A binder for the META domain-containing protein: residue by residue

The target is a META domain-containing protein from Micrococcaceae, and the chain shown may be one domain of it. The binder is a minibinder of 76 residues. Every structure and every effect on binding here comes from a prediction model; these are reasonable guesses, not measurements.

Target sequence: MRGTDATGEVAWLGTDPLTVSSRKANGEWTLFVHTPCNYLQVAVSVQNDVLTQLWRMVSDRGCQEPTDDYQAWTEQLFEQPVQWKLDGDTLTLRNSHATIELKES

Starting binder sequence: GDSEFNVNLDELLDRERVTLERDGKRYSIMAIIIDRENRTVTVIAASDETGEIQTVTVPIVRDEDGEDTALIRLRN

Predicted complex (target, then binder):
């Protein structure tokens, strides 16, 4: 996977990628995000091509540097509305915080 | 009002503490006790804002994909 933010390429995504999966249950979409340190369940509303966080659950495993920064960076992505686009097997998530590209498995 | 969280129990990783956050209100979950035989989950939660501790027990509901979920409702 790849990602960029205000600093340019986010190098750790190439070596320590995120995983993102989704599930709709009880009328609610939830994203399941695993970072190099912890994980998130992020409930989202979906309006057109925009995901908006409704609530989240975050695991609180003690993160050591640098993975604590990776966890915080990932949480910040979903703290703002996220535009999504699926083009073939490539999912792009984008907002003012960052752009990430993931391959669907 | 109360904060609601429809948590997927089958996607929990073991033994780690978790936080739940909605609308700027954050809860540190001190324990999640899942009773799959009796189809309940008990949650002990502390408000990060007030320190108030609450215990809630709710039914486990199987979702459309066959995974266990629970609607956890915590006082503000």

The site is mostly a sheet surface on the target. Its middle is greasy, with W55, M57 and V58 on one strand and F32 and Y39 nearby. Positive charges sit around it: R23, R56 and R61. In the starting design, F5 and V7 on the binder's first strand rest on W55, L12 and L20 cover M57, and E21 pairs with R56. D65 and E67 form salt bridges with R23. Each mutant below is built on the running best, meaning the best design so far, and is compared with it.

Q: The first mutant is E11L/R17H. In the starting design, binder E11, on the helix, forms a salt bridge with target R23 and touches F32. Binder R17, in a loop, pairs backbone to backbone with D60. What's the effect of E11L/R17H on binding to the target?

A: Positive, by prediction, and this mutant becomes the running best. L11 gives up the salt bridge but now lies against F32 and Y39, and its backbone hydrogen-bonds to Y39. H17 keeps the D60 pairing and adds a hydrogen bond to R61. A greasy side chain plausibly suits the aromatic pair F32 and Y39, but the two replacements arrive together, so neither can claim the gain.

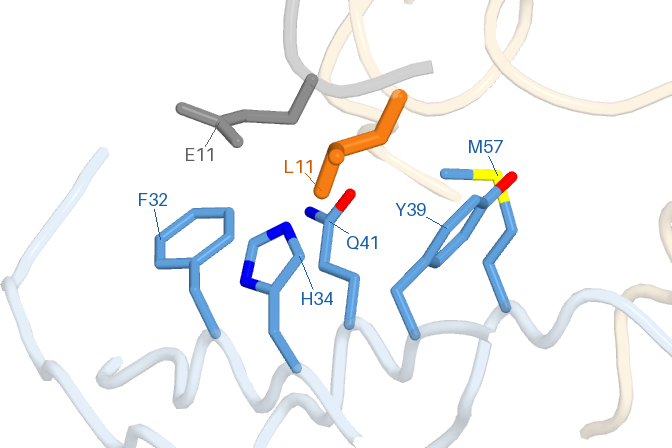
Close-up of E11L near target F32, Y39 and M57, with the old side chain in gray, the new one in orange and the target's residues in blue. Here and below, any dashes link polar atoms that lie close in one sampled model; the discussion ignores those that don't recur across predictions.

Q: Next comes V7S/T19M. Binder V7, on the first strand, sits against W55 and M57; binder T19, on the second, pairs backbone to backbone with V58. With respect to the target, would you kindly let me know whether the V7S/T19M variant is predicted to be an improvement on the running best?

A: No, a large step backward. S7 hardly reaches W55, while M19 keeps its backbone pairing and gains contact with V58. Backbone hydrogen bonds from N6 and N8 to Q41, and from L11 to Y39, also disappear. Small, polar serine probably covers the greasy surface poorly, though the pair doesn't separate the two effects.

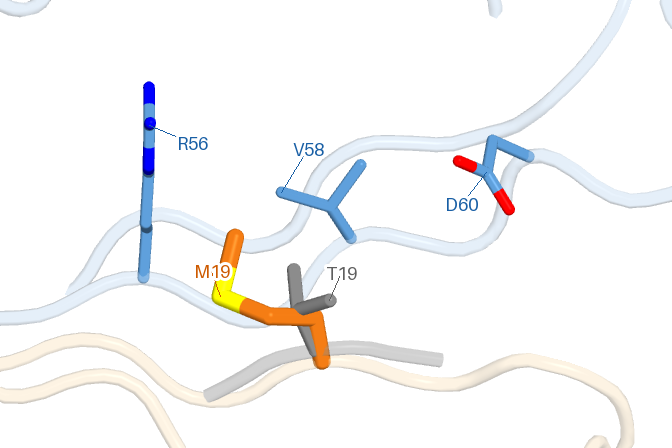
Close-up of T19M beside target R56, V58 and D60.

Q: Binder F5, on the first strand, lays its aromatic ring against W55. Should I prioritize F5L when choosing which binders to make?

A: No, deprioritize it; binding is predicted to fall sharply. The model can't place L5 with any confidence, so no dependable contact with W55 replaces the old one. Leucine is greasy too, but it is smaller and has no aromatic ring, which may be what W55 misses.

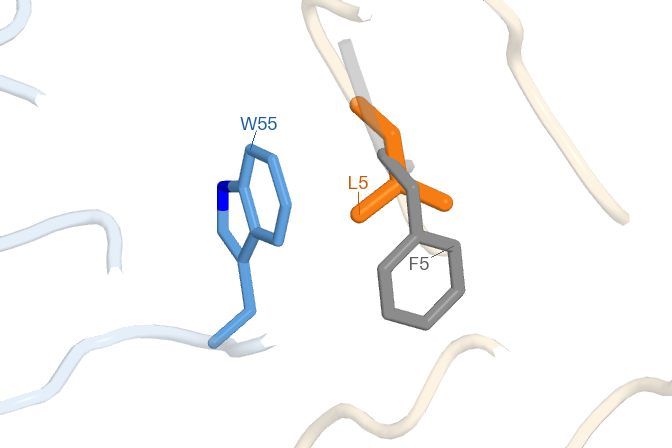
Close-up of F5L beside target W55.

Q: The mutant R15E/L20A changes two places. Binder R15, in a loop, uses its side chain to hydrogen-bond to N38 and to the backbone of C37, and it touches Y39 and S59. Binder L20, on the second strand, covers M57. Does the R15E/L20A variant weaken or strengthen the association of the binder with the target?

A: It weakens it, according to the model. E15 loses both hydrogen bonds but forms a salt bridge with R61, as opposite charges can. A20 still meets M57, with a much smaller side chain. N6 also loses its backbone bond to Q41. Less greasy cover over M57 is one possible cause, but this mutant alone can't assign the loss.

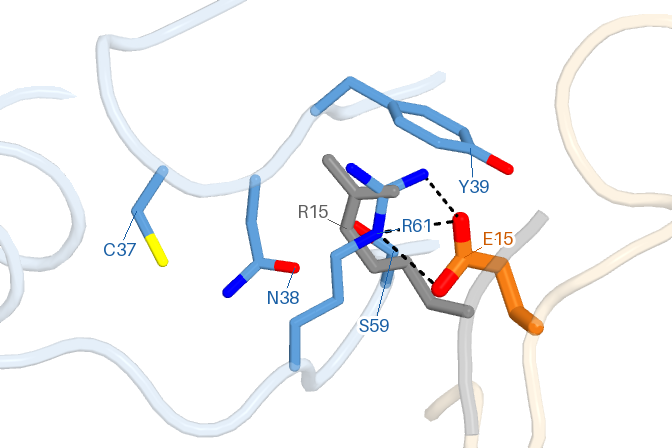
Close-up of R15E among target N38, Y39, S59 and R61.

Q: Binder N6, on the first strand, holds Q41 through a backbone hydrogen bond. What's the effect of N6F on binding to the target?

A: Negative, and strongly so in the prediction. F6 finds new neighbors in A25 and N26, but the bond to Q41 is gone. The likely reading is that a bulky ring here costs more in lost backbone pairing than it earns in new contact.

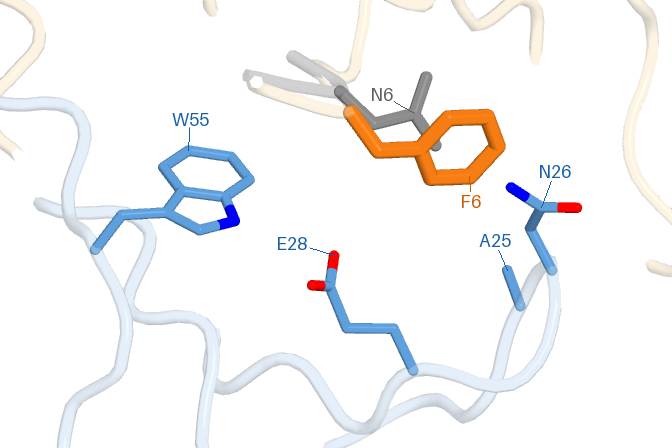
Close-up of N6F near target A25, N26 and W55.

Q: Binder R22, on the second strand, lies against W55. With respect to the target, would you kindly let me know whether the R22H variant is predicted to be an improvement on the running best?

A: No, a step backward. H22 still lies against W55, and no other contact is seen to change, so the contacts don't explain the drop. Histidine is shorter than arginine and usually carries less charge, but whether either matters here is open.

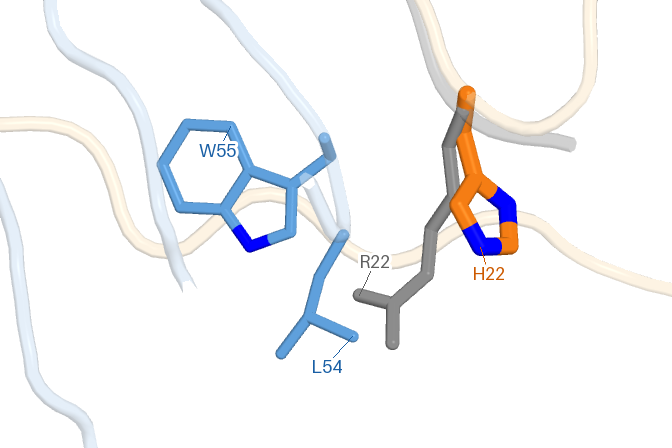
Close-up of R22H beside target L54 and W55.

Q: Binder D14, near the end of the helix, only just reaches Y39. Should I prioritize D14S when choosing which binders to make?

A: Yes, prioritize it; binding is predicted to rise, and D14S joins E11L/R17H in the running best. S14 meets Y39 just as lightly as D14 did. The replacement removes a negative charge, but nothing in the contacts shows why that should help.

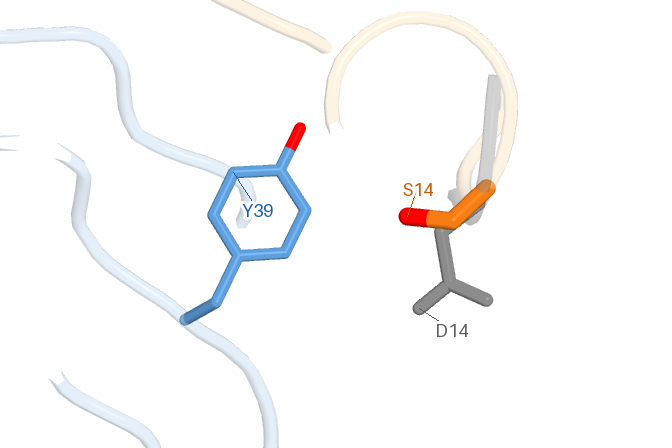
Close-up of D14S beside target Y39.

Q: Binder S47, on the fourth strand, has no steady contact with the target. Does the S47D variant weaken or strengthen the association of the binder with the target?

A: It does neither, as far as the model can tell, and the running best stands. D47 has no steady contact either. A residue this far from the interface can plausibly take on a charge without much consequence for binding.

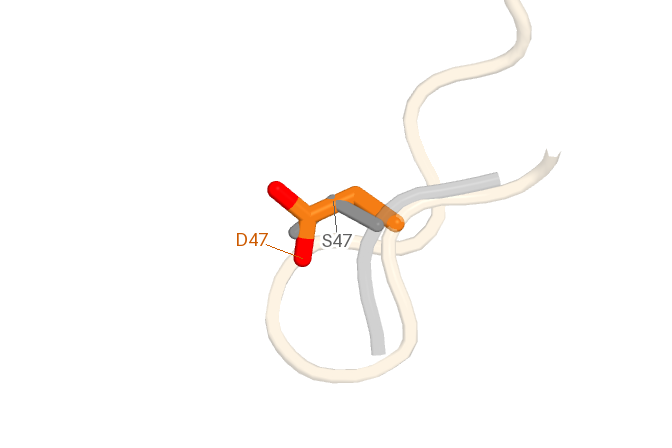
Close-up of S47D, with no target residue close enough to be drawn.

Q: In the mutant D2I/R15S, binder D2 starts without a steady target contact. Binder R15 hydrogen-bonds to N38 and touches N38, Y39 and S59. What's the effect of D2I/R15S on binding to the target?

A: Neutral, by prediction; the running best is kept. I2 remains out of contact. S15 loses the bond to N38 and only grazes S59, D60 and R61. Meanwhile H17 gains contact with D60, and D63 with A25. Those small gains may offset the loss, or R15 may contribute little to begin with.

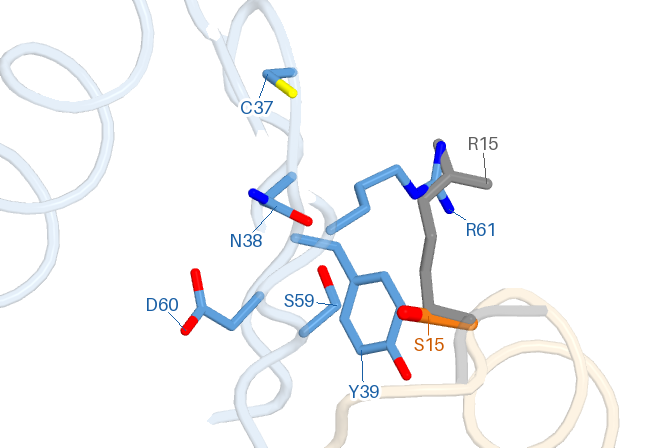
Close-up of R15S among target N38, Y39, S59, D60 and R61.

Q: Binder V7 still sits against W55 and M57. With respect to the target, would you kindly let me know whether the V7M variant is predicted to be an improvement on the running best?

A: No, a big step backward. M7 touches the same two residues, yet N8 loses its backbone bond to Q41, and L11 loses both its backbone bond to Y39 and its packing there. Methionine is as greasy as the spot seems to want, so its greater length is the likelier problem.

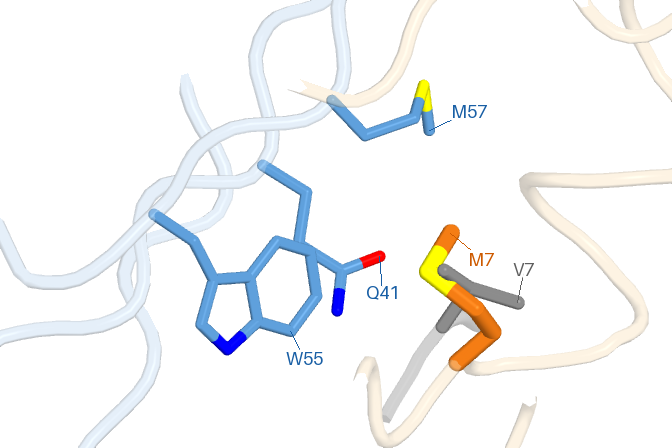
Close-up of V7M beside target Q41, W55 and M57.

Q: Binder D63, on the sixth strand, forms a salt bridge with R23. Should I prioritize D63W when choosing which binders to make?

A: No, deprioritize it; binding is expected to fall. W63 spreads over A25 and N26 but has no charge to offer R23. Losing that charge pairing probably outweighs the added surface.

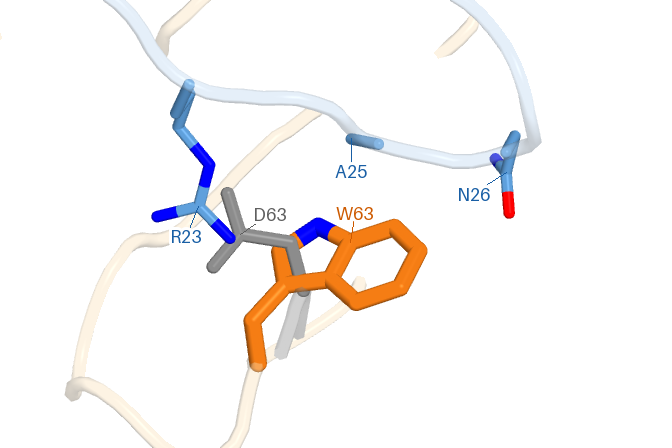
Close-up of D63W near target R23, A25 and N26.

Q: Binder E21, on the second strand, pairs with R56 twice over, backbone to backbone and by a salt bridge. Does the E21R variant weaken or strengthen the association of the binder with the target?

A: Neither, in the prediction, so the running best stays. R21 keeps the backbone pairing but puts like charge near R56. It also touches V58 and forms a salt bridge with target E75. Nearby, R15 gives up its bond to N38 and moves close to R61. The new salt bridge may pay for the one lost.

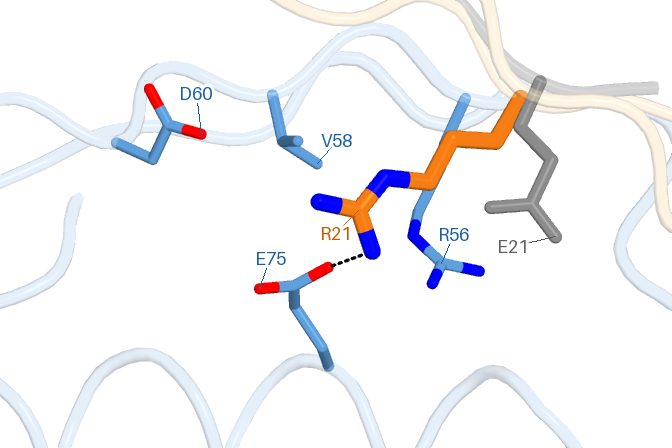
Close-up of E21R among target R56, V58, D60 and E75.

Q: The mutant R15S/R36Y again takes R15 away from N38, Y39 and S59. Binder R36, in another loop, has no steady target contact. What's the effect of R15S/R36Y on binding to the target?

A: Neutral, the model suggests, and the running best holds. S15 makes only light contacts, and Y36 none that are steady. H17 swaps its contact with R61 for one with D60. Position 15 seems to tolerate a small side chain, at least in this company.

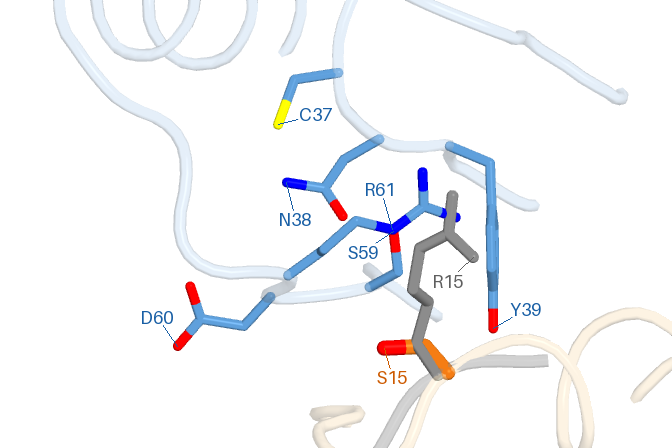
Close-up of R15S, paired here with R36Y, near target N38, Y39, S59, D60 and R61.

Q: Now R15E is made alone, replacing the arginine that bonds to N38 and touches Y39 and S59. With respect to the target, would you kindly let me know whether the R15E variant is predicted to be an improvement on the running best?

A: No, roughly equal, so nothing is carried forward. E15 loses the N38 bond, keeps Y39 and S59, and adds contact with R61, while H17 moves from R61 to D60. Serine and glutamate both leave predicted binding about level, so the arginine's hydrogen bond is probably not essential.

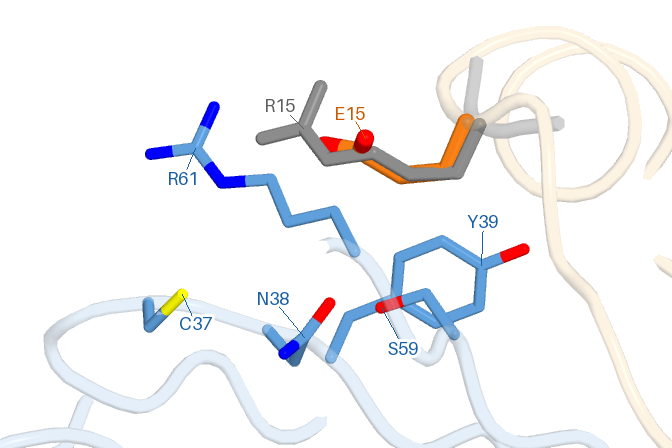
Close-up of R15E among target N38, Y39, S59 and R61.

Q: The mutant F5L/S14L replaces the ring resting on W55 and the serine that lightly meets Y39. Should I prioritize F5L/S14L when choosing which binders to make?

A: No, deprioritize it; binding is predicted to fall by a wide margin. Neither new leucine is placed with confidence. F5L alone gave a similarly large loss, which fits a need for the aromatic ring; what S14L adds can't be told.

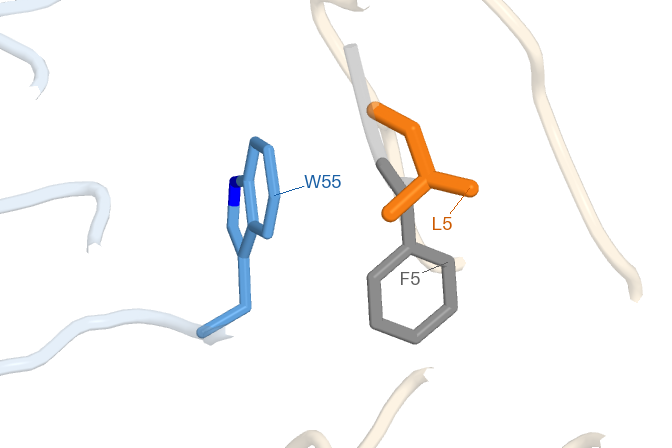
Close-up of F5L, paired here with S14L, beside target W55.

Q: Binder V7, against W55 and M57, is replaced once more. Does the V7L variant weaken or strengthen the association of the binder with the target?

A: It weakens it, and the predicted loss is large. L7 keeps W55 but loses M57. Backbone bonds from N6 to Q41 and from L11 to Y39 go as well, as does R15's bond to N38. As with methionine, a side chain larger than valine seems to disturb its neighbors.

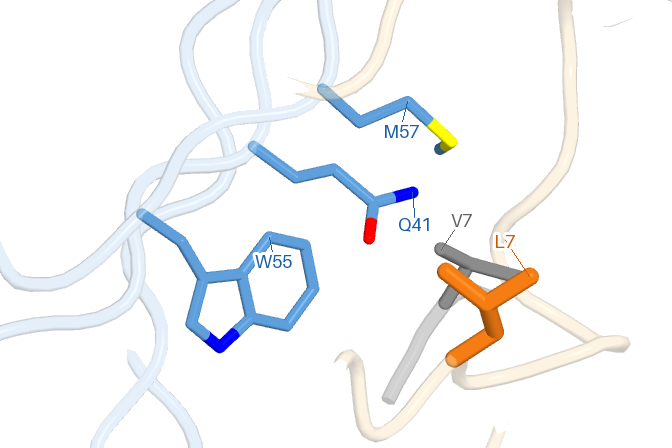
Close-up of V7L beside target Q41, W55 and M57.

Q: The mutant F5M/V18L replaces F5, which rests on W55, and binder V18, which touches M57 from the second strand. What's the effect of F5M/V18L on binding to the target?

A: Negative, and heavily so by prediction. Neither M5 nor L18 settles into a trustworthy position. Methionine, like leucine, lacks phenylalanine's ring, which may account for part of the loss. V18L isn't tested alone, so its share is unknown.

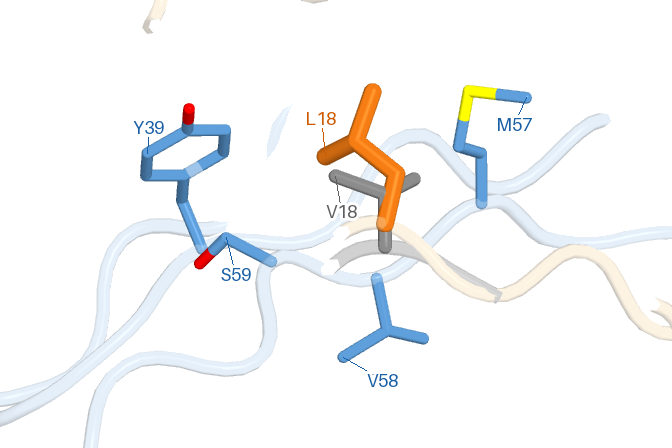
Close-up of V18L near target Y39, M57, V58 and S59.

The overall best is therefore the starting design with E11L, R17H and D14S, and it is predicted to bind far better than the start.

Final binder sequence: GDSEFNVNLDLLLSREHVTLERDGKRYSIMAIIIDRENRTVTVIAASDETGEIQTVTVPIVRDEDGEDTALIRLRN

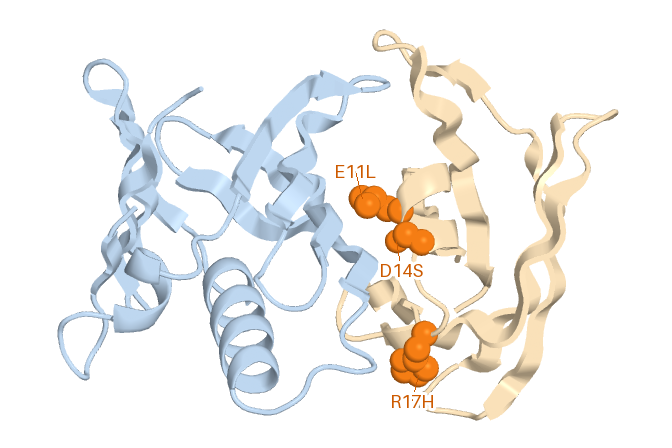
The whole final complex, with the target in pale blue, the binder in pale orange and the side chains that differ from the start as orange spheres.

What does this target want from a binder? The predictions favor a first strand that fits W55 and M57 closely. Position 5 calls for an aromatic side chain: phenylalanine holds, while leucine fails alone and methionine fails in a pair. Position 7 calls for a compact greasy one: valine holds, methionine and leucine are too big, and serine, tested in a pair, looks too small and polar. Position 6 works best when its backbone can reach Q41, so a bulky ring there is best avoided.

Leucine at 11 suits F32 and Y39, though its gain came together with R17H. Leucines at 12 and 20 cover M57. Since R15E alone is neutral, the loss in R15E/L20A points toward L20A, but the two tests used slightly different backgrounds.

Toward the edge, the predictions favor a negative charge at 63 to meet R23, with D65 and E67 making the same kind of pairing. Arginine at 22 is worth keeping over histidine, for reasons the contacts don't show. Serine at 14 is favored over aspartate, equally unexplained.

Other places are forgiving. Position 15 accepts serine or glutamate, position 21 accepts arginine, and position 47, away from the target, accepts aspartate. Changes there are predicted to gain little, so effort is better spent on protecting the first strand.